# Mutating an antibody Fv against a Micromonosporaceae nucleoid-associated protein

The target, a nucleoid-associated protein from Micromonosporaceae or possibly one domain of it, has the sequence: MSEPQQPTVEDLVAAGKAFEQQMRTAQAQLGNALVTGRSADGTVVVLASGLGQVKAVQVNPVVFDNRDAAALQDAIMQSIRAAGANAAALAREKMGPIEINLH

The starting Fv has the heavy and light variable domains: VH: QVQLKQSGAELMKPGASVKISCKATGYFFPQHWMEWVKQRPGHGLEWIGEIFPHSGKTNYNEKFKGKATLTADTSSNTAYMQLSSLTSEDSAVYYCARQHPYDIGGKIILVFDFWGQGTSVTVSS VL: DIQLTQSPASLSASVGETVTITCRASGNINNRVAWYQQKQGKSPQLLVYNANTLADGVPSRFSGSGSGTQYSLKINSLQPEDFGNYYCQHYDLTSFTFGGGTKLELK

Structure prediction before any mutation:
Amino acid sequence: MSEPQQPTVEDLVAAGKAFEQQMRTAQAQLGNALVTGRSADGTVVVLASGLGQVKAVQVNPVVFDNRDAAALQDAIMQSIRAAGANAAALAREKMGPIEINLH
Amino acid sequence: QVQLKQSGAELMKPGASVKISCKATGYFFPQHWMEWVKQRPGHGLEWIGEIFPHSGKTNYNEKFKGKATLTADTSSNTAYMQLSSLTSEDSAVYYCARQHPYDIGGKIILVFDFWGQGTSVTVSS
Amino acid sequence: DIQLTQSPASLSASVGETVTITCRASGNINNRVAWYQQKQGKSPQLLVYNANTLADGVPSRFSGSGSGTQYSLKINSLQPEDFGNYYCQHYDLTSFTFGGGTKLELK
């Protein structure tokens, strides 16, 4: 009786179902969660869900004072990337080390 | 059950520095901006600045640049504000508050939905 | 920077009265206004955001209104727990600004 017990097929099925339920719950929570991504200068903010769906974009009108389209484009890209990174960070917290694209 | 618990009251001498803590529970601390607000008697509320704990990125009210330094420790879910070179003008109650975003028809609305209990700082003359 | 002028600075009223507090912005703030209540000795609490949306758990006797540069908080049928300080707030993505506050006192 000193040998380790092997899990039964029923044990493995139960663990699999629990894992699937945890993933479904985490995905639902991520879909309802909101994160922001801001440009370095703070003039553009993107709001996204924890699953990475963009919900809103806001631009501070001060960005138009210089009529600098390149600066605005950089701020938009920075804010999109920040929102994506923040969504990914939230996903890692809710799901652990699992890749976020396994939705 | 979001809670923000701040460190206790401080009695300080002019020229000293003080560090106030704000411990968060009940939500995912790294992904919410933390705001700091000053309230002097009869002066209402003043926004000091904010920090994003995940990245450590900060934004300050110009009035408080050089006065306040915001940091965060995601391992302890605690935000900090250090006030330097204290004067009697720094005597106030200081609050931390959580920023929360809303999506309203594609418009981003930012609010302070939960506040700490406040930390009183008194600087002797 | 946008400045917020809140009026009146203080107000005395009786239980059951209806009061209105105003917040005027120095420029168009596009309904990016929140209202906070601070009872004596307590921290502020969110009442209204987006000018007219009640936060969860806020009684329906509170309402927010306005557009452009003029915003108001109305409290119908005042209750004893409504006395305290009220602040409007605006943000522009880079900063947050509070109004000067209104103290609502029992007459």
């Amino acid at each position: 009786m000193s040998e380790p017990q092997q899990p039964t097929v029923e044990d493995l099925v139960a663990a699999g179902k629990a894992f699937e339920q945890q993933m479904r719950t985490a995905q639902a929570q991520l879909g309802n969660a909101l994160v922001t991504g801001r440009s370095a200068d703070g003039t553009v903010v993107v709001l996204a869900s924890g699953l990475g769906q963009v919900k809103a974009v806001q631009v501070n009108p001060v960005v138009f004072d210089n009529r600098d389209a390149a600066a605005l484009q950089d701020a938009i890209m920075q804010s999109i990337r920040a929102a994506g990174a923040n969504a990914a960070a939230l996903a890692r917290e809710k799901m652990g080390p699992i890749e976020i694209n396994l939705h | 059950q979001v809670q923000l618990k701040q460190s206790g009251a401080e009695l300080m001498k002019p020229g000293a520095s003080v560090k106030i803590s704000c411990k968060a529970t009940g939500y995912f601390f790294p992904q919410h901006w933390m705001e700091w607000v000053k309230q002097r008697p009869g002066h209402g509320l003043e926004w000091i600045g904010e920090i994003f704990p995940h990245s450590g990125k900060t934004n300050y009210n110009e009035k408080f640049k050089g006065k306040a330094t915001l940091t965060a420790d995601t391992s302890s879910n605690t935000a900090y504000m250090q006030l330097s070179s204290l004067t009697s003008e720094d005597s106030a109650v200081y609050y931390c508050a959580r920023q929360h975003p809303y999506d309203i028809g594609g418009k981003i609305i930012l609010v302070f939905d939960f506040w700490g209990q406040g930390t009183s700082v008194t600087v002797s003359s | 920077d946008i400045q917020l002028t809140q009026s009146p600075a203080s107000l005395s009223a009786s239980v059951g009265e209806t009061v209105t507090i105003t917040c005027r912005a120095s420029g168009n703030i596009n309904n990016r206004v929140a209202w906070y209540q601070q009872k004596q000795g307590k921290s502020p609490q969110l009442l209204v955001y987006n000018a007219n949306t009640l936060a969860d758990g806020v009684p329906s006797r509170f309402s927010g209104s306005g557009s452009g540069t003029q915003y108001s908080l109305k409290i119908n049928s005042l209750q004893p727990e409504d006395f305290g300080n009220y602040y409007c707030q605006h943000y522009d993505l880079t900063s947050f600004t509070f109004g000067g506050g209104t103290k609502l006192e029992l007459k």

The site spans the target's strands, which present Arg38, Val45, Leu47 and Gln58, and a helix carrying Asn86, Ala89 and Leu90. Antibody residues are labelled heavy or light and numbered sequentially along each chain, and unlabelled residues belong to the target. Each round mutates the baseline, the best design so far. All structures and binding effects are model predictions, and experiments might show otherwise.

## Round 1: heavy F52D/light T94G

With heavy F52D and light T94G, the Fv is predicted to bind better, and this becomes the baseline. In CDR-H2, heavy Phe52 rests against Asn86, whereas the smaller aspartate only grazes it. Light Gly94 in CDR-L3 gives up the threonine's faint contact with Gly42.

Neither new residue explains the gain directly, but the surroundings shift. Heavy Phe28 reaches Ala89, heavy His54 meets Asn86, and heavy Gln31 leaves Asn86 to hydrogen-bond with the Leu34 backbone. Removing the ring may let these loops settle differently.

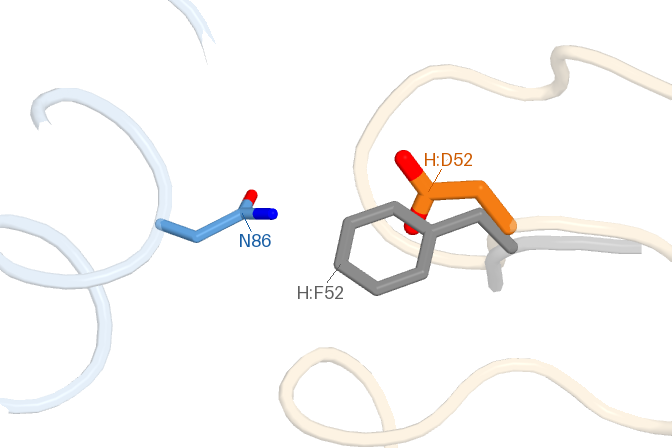
Heavy F52D beside Asn86, with the old side chain in gray, the new one in orange and target residues in blue. Each close-up shows one of several predicted models, with close polar atoms joined by dashes; the text goes by what most predictions agree on, which may be fewer bonds.

## Round 2: heavy K57Q/Q99E/D103L

Heavy K57Q/Q99E/D103L is expected to be a stronger binder and is carried forward. In CDR-H3, heavy Glu99 turns a hydrogen bond with Arg38 into a salt bridge. Heavy Leu103 keeps the aspartate's contact with Leu47 and adds Lys55, plausibly because a hydrocarbon side chain better suits that leucine and the lysine's aliphatic stem.

In CDR-H2, heavy Gln57 hydrogen-bonds to the backbone of Arg38 and Ser39, where the lysine engages Ala40. Heavy Asp52 also gains a hydrogen bond to Asn86. The credit cannot be divided among the mutations.

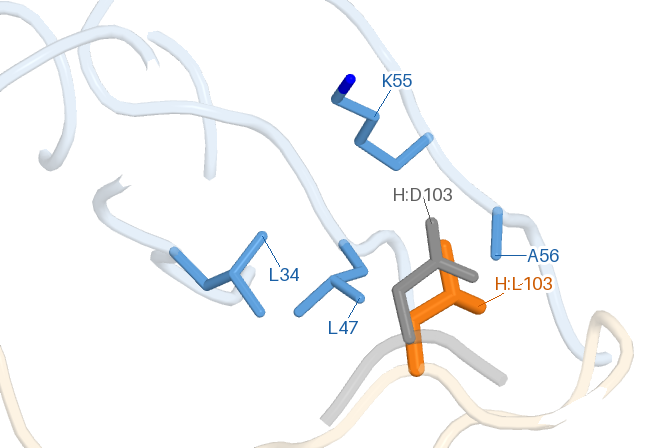
Heavy D103L with the target's Leu34, Leu47, Lys55 and Ala56.

## Round 3: heavy E99D/light L93P

Combining heavy E99D with light L93P gives a design predicted to bind better, which replaces the baseline. The shorter acid keeps its salt bridge to Arg38, and heavy Glu35 now forms one too. Light Pro93 retains the leucine's contacts with Gln58, Val59 and Asn60, including the backbone hydrogen bond to Asn60, and adds Thr43, Val44 and Val45. Its compact, rigid ring may seat CDR-L3 more closely against the strands.

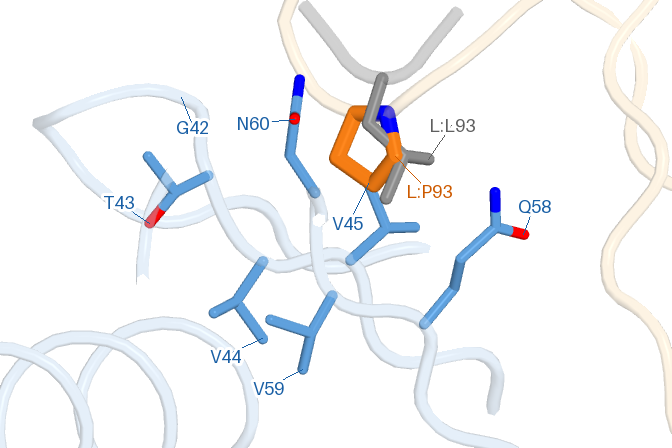
Light L93P among the target's Gly42 to Val45 and Gln58 to Asn60.

## Round 4: heavy I108K/L110E

Heavy I108K/L110E is predicted to bind far worse and is dropped. Heavy Ile108 in CDR-H3 covers a nonpolar patch formed by Val45, Val46, Leu47, Ala56 and Val57. Lysine keeps only Val45 and Leu47, adds Gln58, and probably pays a penalty for bringing charge onto this surface. Heavy Glu110 forms a salt bridge to Arg38, which the leucine hardly reaches, but heavy Glu35 loses its own, so one acid merely replaces another.

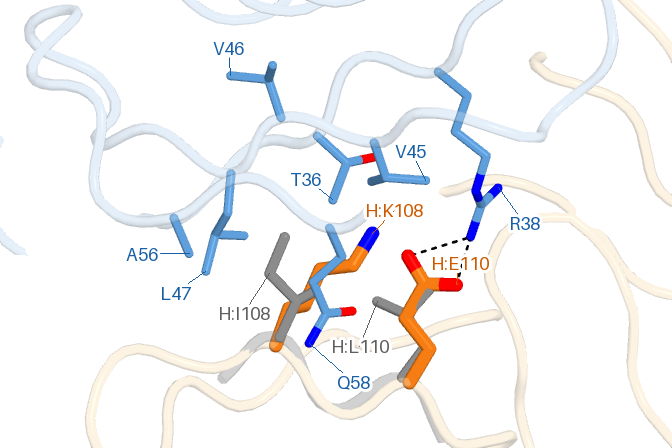
Heavy I108K/L110E with target residues including Arg38, Val45, Leu47 and Ala56.

## Round 5: heavy E50K/light Y91L

A much weaker binder is expected from heavy E50K with light Y91L, so the baseline stands. The CDR-H2 mutation replaces a salt bridge to Arg38 with a positive charge close to it, and the bridge from heavy Glu35 also disappears. Light Leu91 loses the tyrosine's marginal contacts with Val45 and Gln58. Repulsion is the likeliest cause, although the light mutation may contribute.

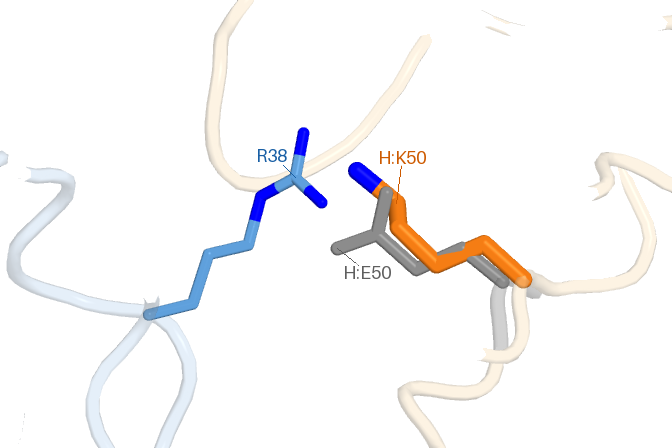
Heavy E50K next to the target's Arg38.

## Round 6: heavy W33H/H54R/L103I

Heavy W33H/H54R/L103I is predicted to bind about as well as the baseline, which is kept. In CDR-H1, heavy His33 lies against Arg38 as the tryptophan does and adds a hydrogen bond. Heavy Arg54 gains a hydrogen bond to Asn86 but loses Ala89, while heavy Ile103 adds Ala56 to Leu47 and Lys55. These positions seem tolerant of such changes, though gains and losses could be cancelling.

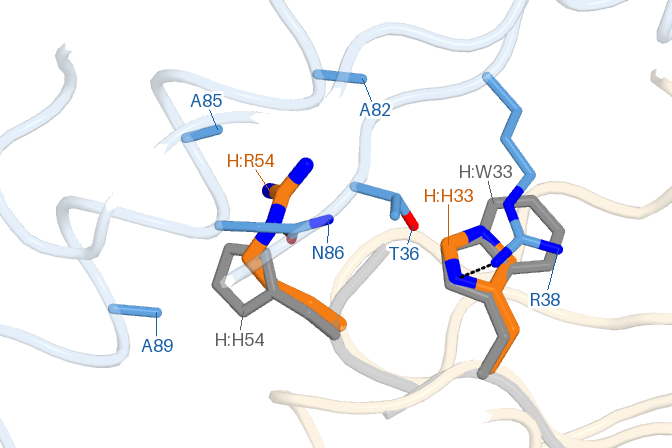
Heavy W33H/H54R with target residues including Arg38, Ala85, Asn86 and Ala89.

## Round 7: heavy P101L/light Y91T

The pairing of heavy P101L and light Y91T is predicted to bind much worse and is set aside. Heavy Pro101 sits on Leu34, Thr36 and Leu47, and leucine loses Leu34. Light Thr91 makes no lasting contact, and heavy Asp52 and heavy His54 both lose their interactions with Asn86. The proline may shape CDR-H3 in a way that positions neighbouring loops, but the loss of the light chain's aromatic ring could also matter.

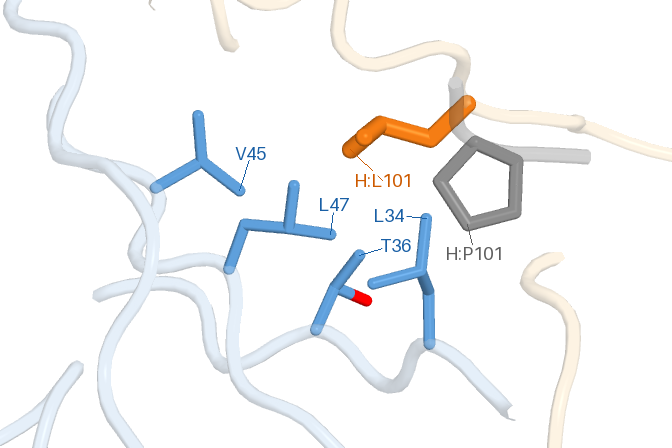
Heavy P101L with the target's Leu34, Thr36, Val45 and Leu47.

## Round 8: heavy D52E/light P93L

Heavy D52E with light P93L is expected to be a far weaker binder and is not retained. The longer acid loses the hydrogen bond to Asn86, suggesting that reach matters here as well as charge. Light Leu93 keeps the backbone bond to Asn60 but withdraws from Thr43 and Val44. Heavy Ile108 also loses Val46 and Val57, so both the helix and the strands are affected.

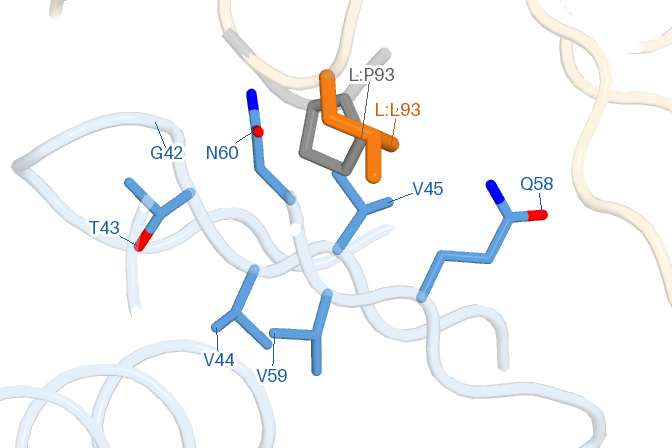
Light P93L with the target's Gly42 to Val45 and Gln58 to Asn60.

## Round 9: heavy N59Q/light P93L/G94Y

Introducing heavy N59Q and light P93L/G94Y yields a design predicted to bind worse, and the baseline stays. Heavy position 59 in CDR-H2 remains peripheral, while light Leu93 retains only Gln58 and Asn60. In the baseline, light Gly94 makes a backbone-to-backbone hydrogen bond with Gly42, which tyrosine exchanges for simple packing. Glycine's small size and conformational freedom may be what allow the backbones to meet.

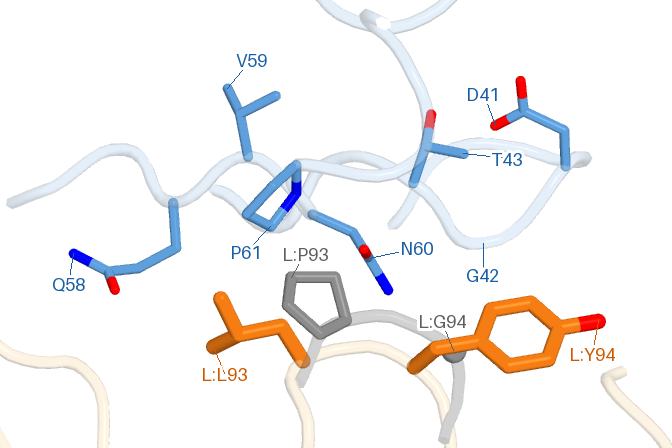
Light P93L/G94Y with the target's Asp41 to Thr43 and Gln58 to Pro61.

## Round 10: heavy H54L/D99Q/light P93L

Heavy H54L/D99Q with light P93L is expected to be a weaker binder and is discarded. Heavy Leu54 covers the same helical residues as histidine, but neutral heavy Gln99 only brushes Arg38. The salt bridge from heavy Glu35 is lost too, as are the hydrogen bonds from heavy Asp52 to Asn86 and heavy Gln57 to Arg38. Light Leu93 again misses Thr43 and Val44, so the lost charge cannot take all the blame.

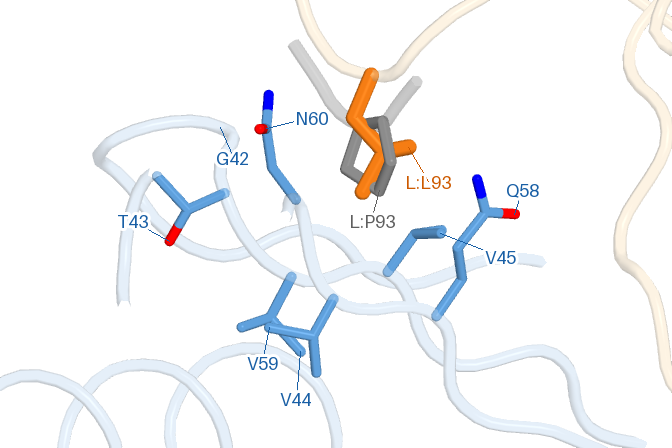
Light P93L alongside the target's Gly42 to Val45 and Gln58 to Asn60.

## Round 11: heavy N59T/Y102D

Heavy N59T/Y102D leaves predicted binding essentially unchanged and is not adopted. Heavy position 59 skims the loop around Ala40 with either side chain, and heavy position 102 in CDR-H3 stays at the fringe of Leu34 and Leu47. Even an acid is accepted near these leucines, probably because it is scarcely buried.

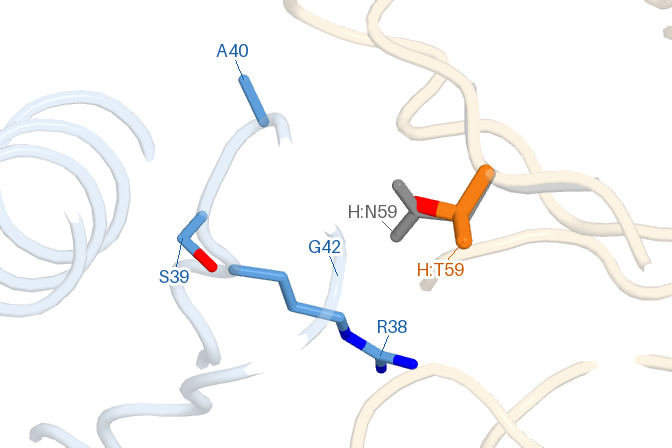
Heavy N59T near the target's Arg38, Ser39, Ala40 and Gly42.

## Round 12: heavy Y102R/light Y91F

With heavy Y102R and light Y91F, the Fv is expected to be a comparable binder, and the baseline holds. Heavy Arg102 is as peripheral as the tyrosine, so either charge appears acceptable there. Light Phe91 keeps the faint contacts with Val45 and Gln58, suggesting that the hydroxyl is dispensable. The ring may count for more, since leucine and threonine appear only in designs predicted to bind far worse.

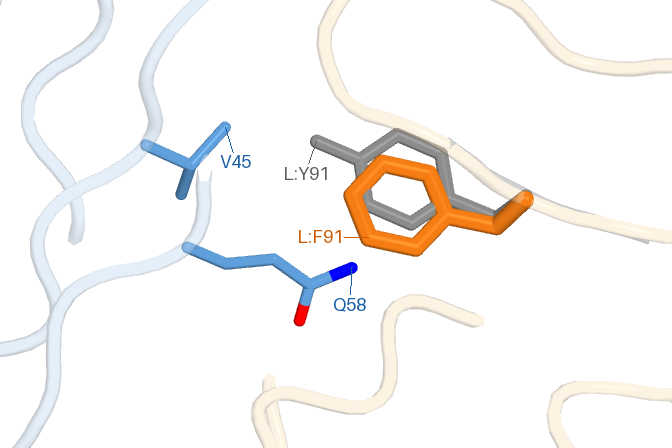
Light Y91F beside the target's Val45 and Gln58.

## Round 13: heavy P101W/light Y91F

Heavy P101W together with light Y91F is predicted to bind worse and is left behind. Light Phe91 now grazes only Gln58, but its tolerance in round 12 makes the tryptophan the likelier cause. Heavy Trp101 touches the same residues as proline, yet heavy Leu103 loses Lys55 and heavy Asp52 loses its bond to Asn86. As with leucine in round 7, a changed loop shape may disturb contacts elsewhere.

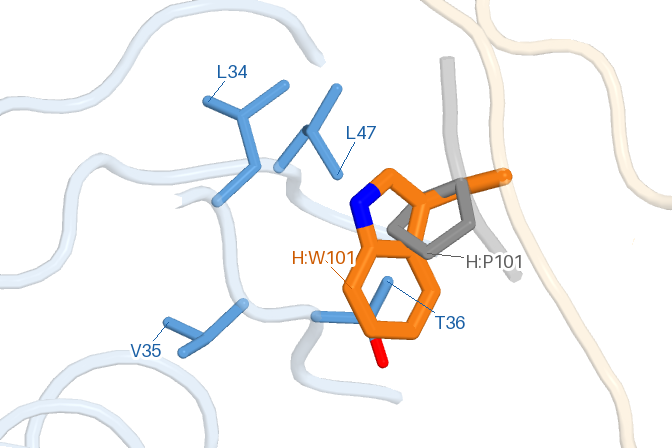
Heavy P101W against the target's Leu34, Val35, Thr36 and Leu47.

## Round 14: heavy D52E/light R32H

A weaker binder is expected from heavy D52E with light R32H, and neither mutation is kept. Glutamate again fails to hydrogen-bond with Asn86. In CDR-L1, light Arg32 lies along Gln58 and hydrogen-bonds to it, whereas the shorter histidine hardly reaches it. Either loss could account for the result.

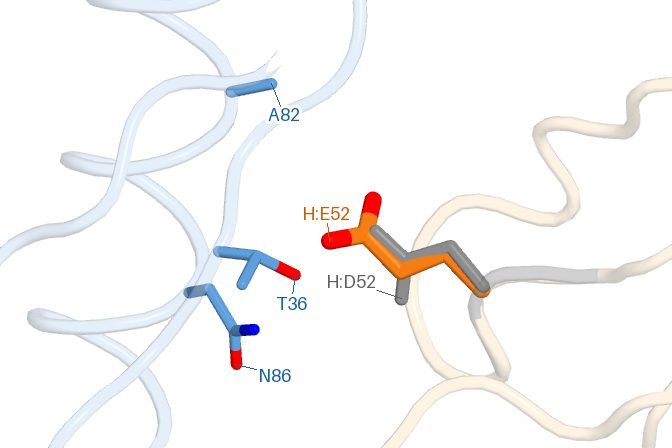
Heavy D52E with the target's Thr36, Ala82 and Asn86.

## Round 15: heavy N59G/Y102V

Heavy N59G/Y102V is predicted to bind much like the baseline, which remains in place. Heavy Gly59 has no lasting contact with the target, and heavy Val102 only skims Leu34. As in round 11, neither side chain appears to contribute much.

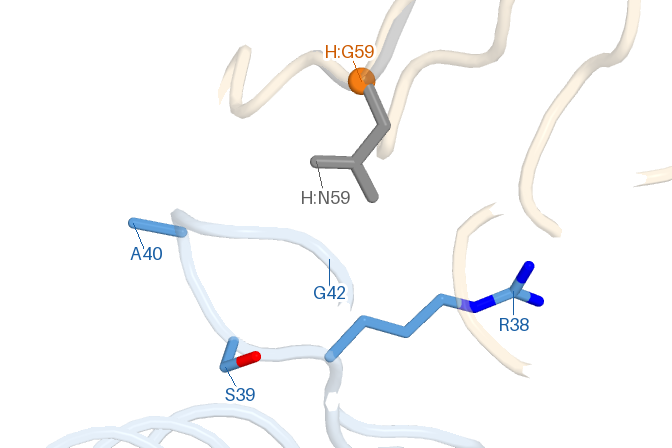
Heavy N59G with the target's Arg38, Ser39, Ala40 and Gly42.

## The resulting design and the target's preferences

The best design comes from round 3 and carries heavy F52D/K57Q/Q99D/D103L and light L93P/T94G. It is predicted to bind far better than the starting Fv, with a confidently modelled interface.

Its sequence is: VH: QVQLKQSGAELMKPGASVKISCKATGYFFPQHWMEWVKQRPGHGLEWIGEIDPHSGQTNYNEKFKGKATLTADTSSNTAYMQLSSLTSEDSAVYYCARDHPYLIGGKIILVFDFWGQGTSVTVSS VL: DIQLTQSPASLSASVGETVTITCRASGNINNRVAWYQQKQGKSPQLLVYNANTLADGVPSRFSGSGSGTQYSLKINSLQPEDFGNYYCQHYDPGSFTFGGGTKLELK

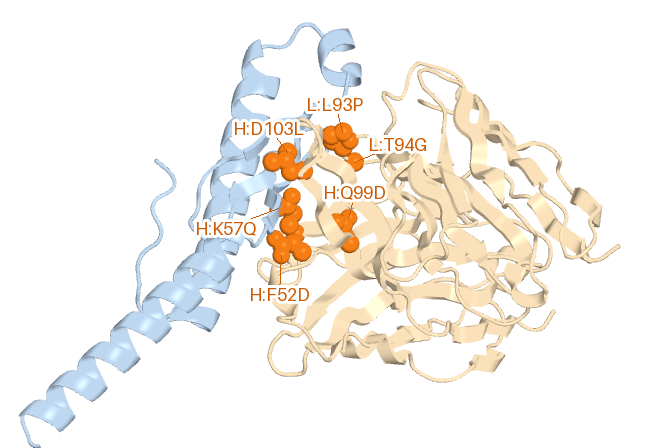
The final complex, with the target in pale blue, the Fv in pale orange and side chains that differ from the start as orange spheres.

Because the mutations come in groups, preferences at single positions are inferences. The predictions favor acids at heavy positions 35, 50 and 99 around Arg38, with a ring at heavy 33 against it and heavy Gln57 bonding to its backbone. They favor nonpolar side chains at heavy 103 and 108 over the Leu47 surface, beside heavy Pro101. On the helix, a short acid at heavy 52 suits Asn86, while heavy Phe28 covers Ala89 and Leu90. In the light chain, Pro93 and Gly94 fit closely against the target's Gly42 to Val45 stretch, light Arg32 reaches Gln58, and an aromatic residue seems preferable at light 91.

The predictions argue against lysine at heavy 50 or 108, removing the charge at heavy 99, lengthening heavy Asp52, replacing either proline, and adding bulk at light 94. Heavy positions 59 and 102 accept varied side chains with little predicted effect.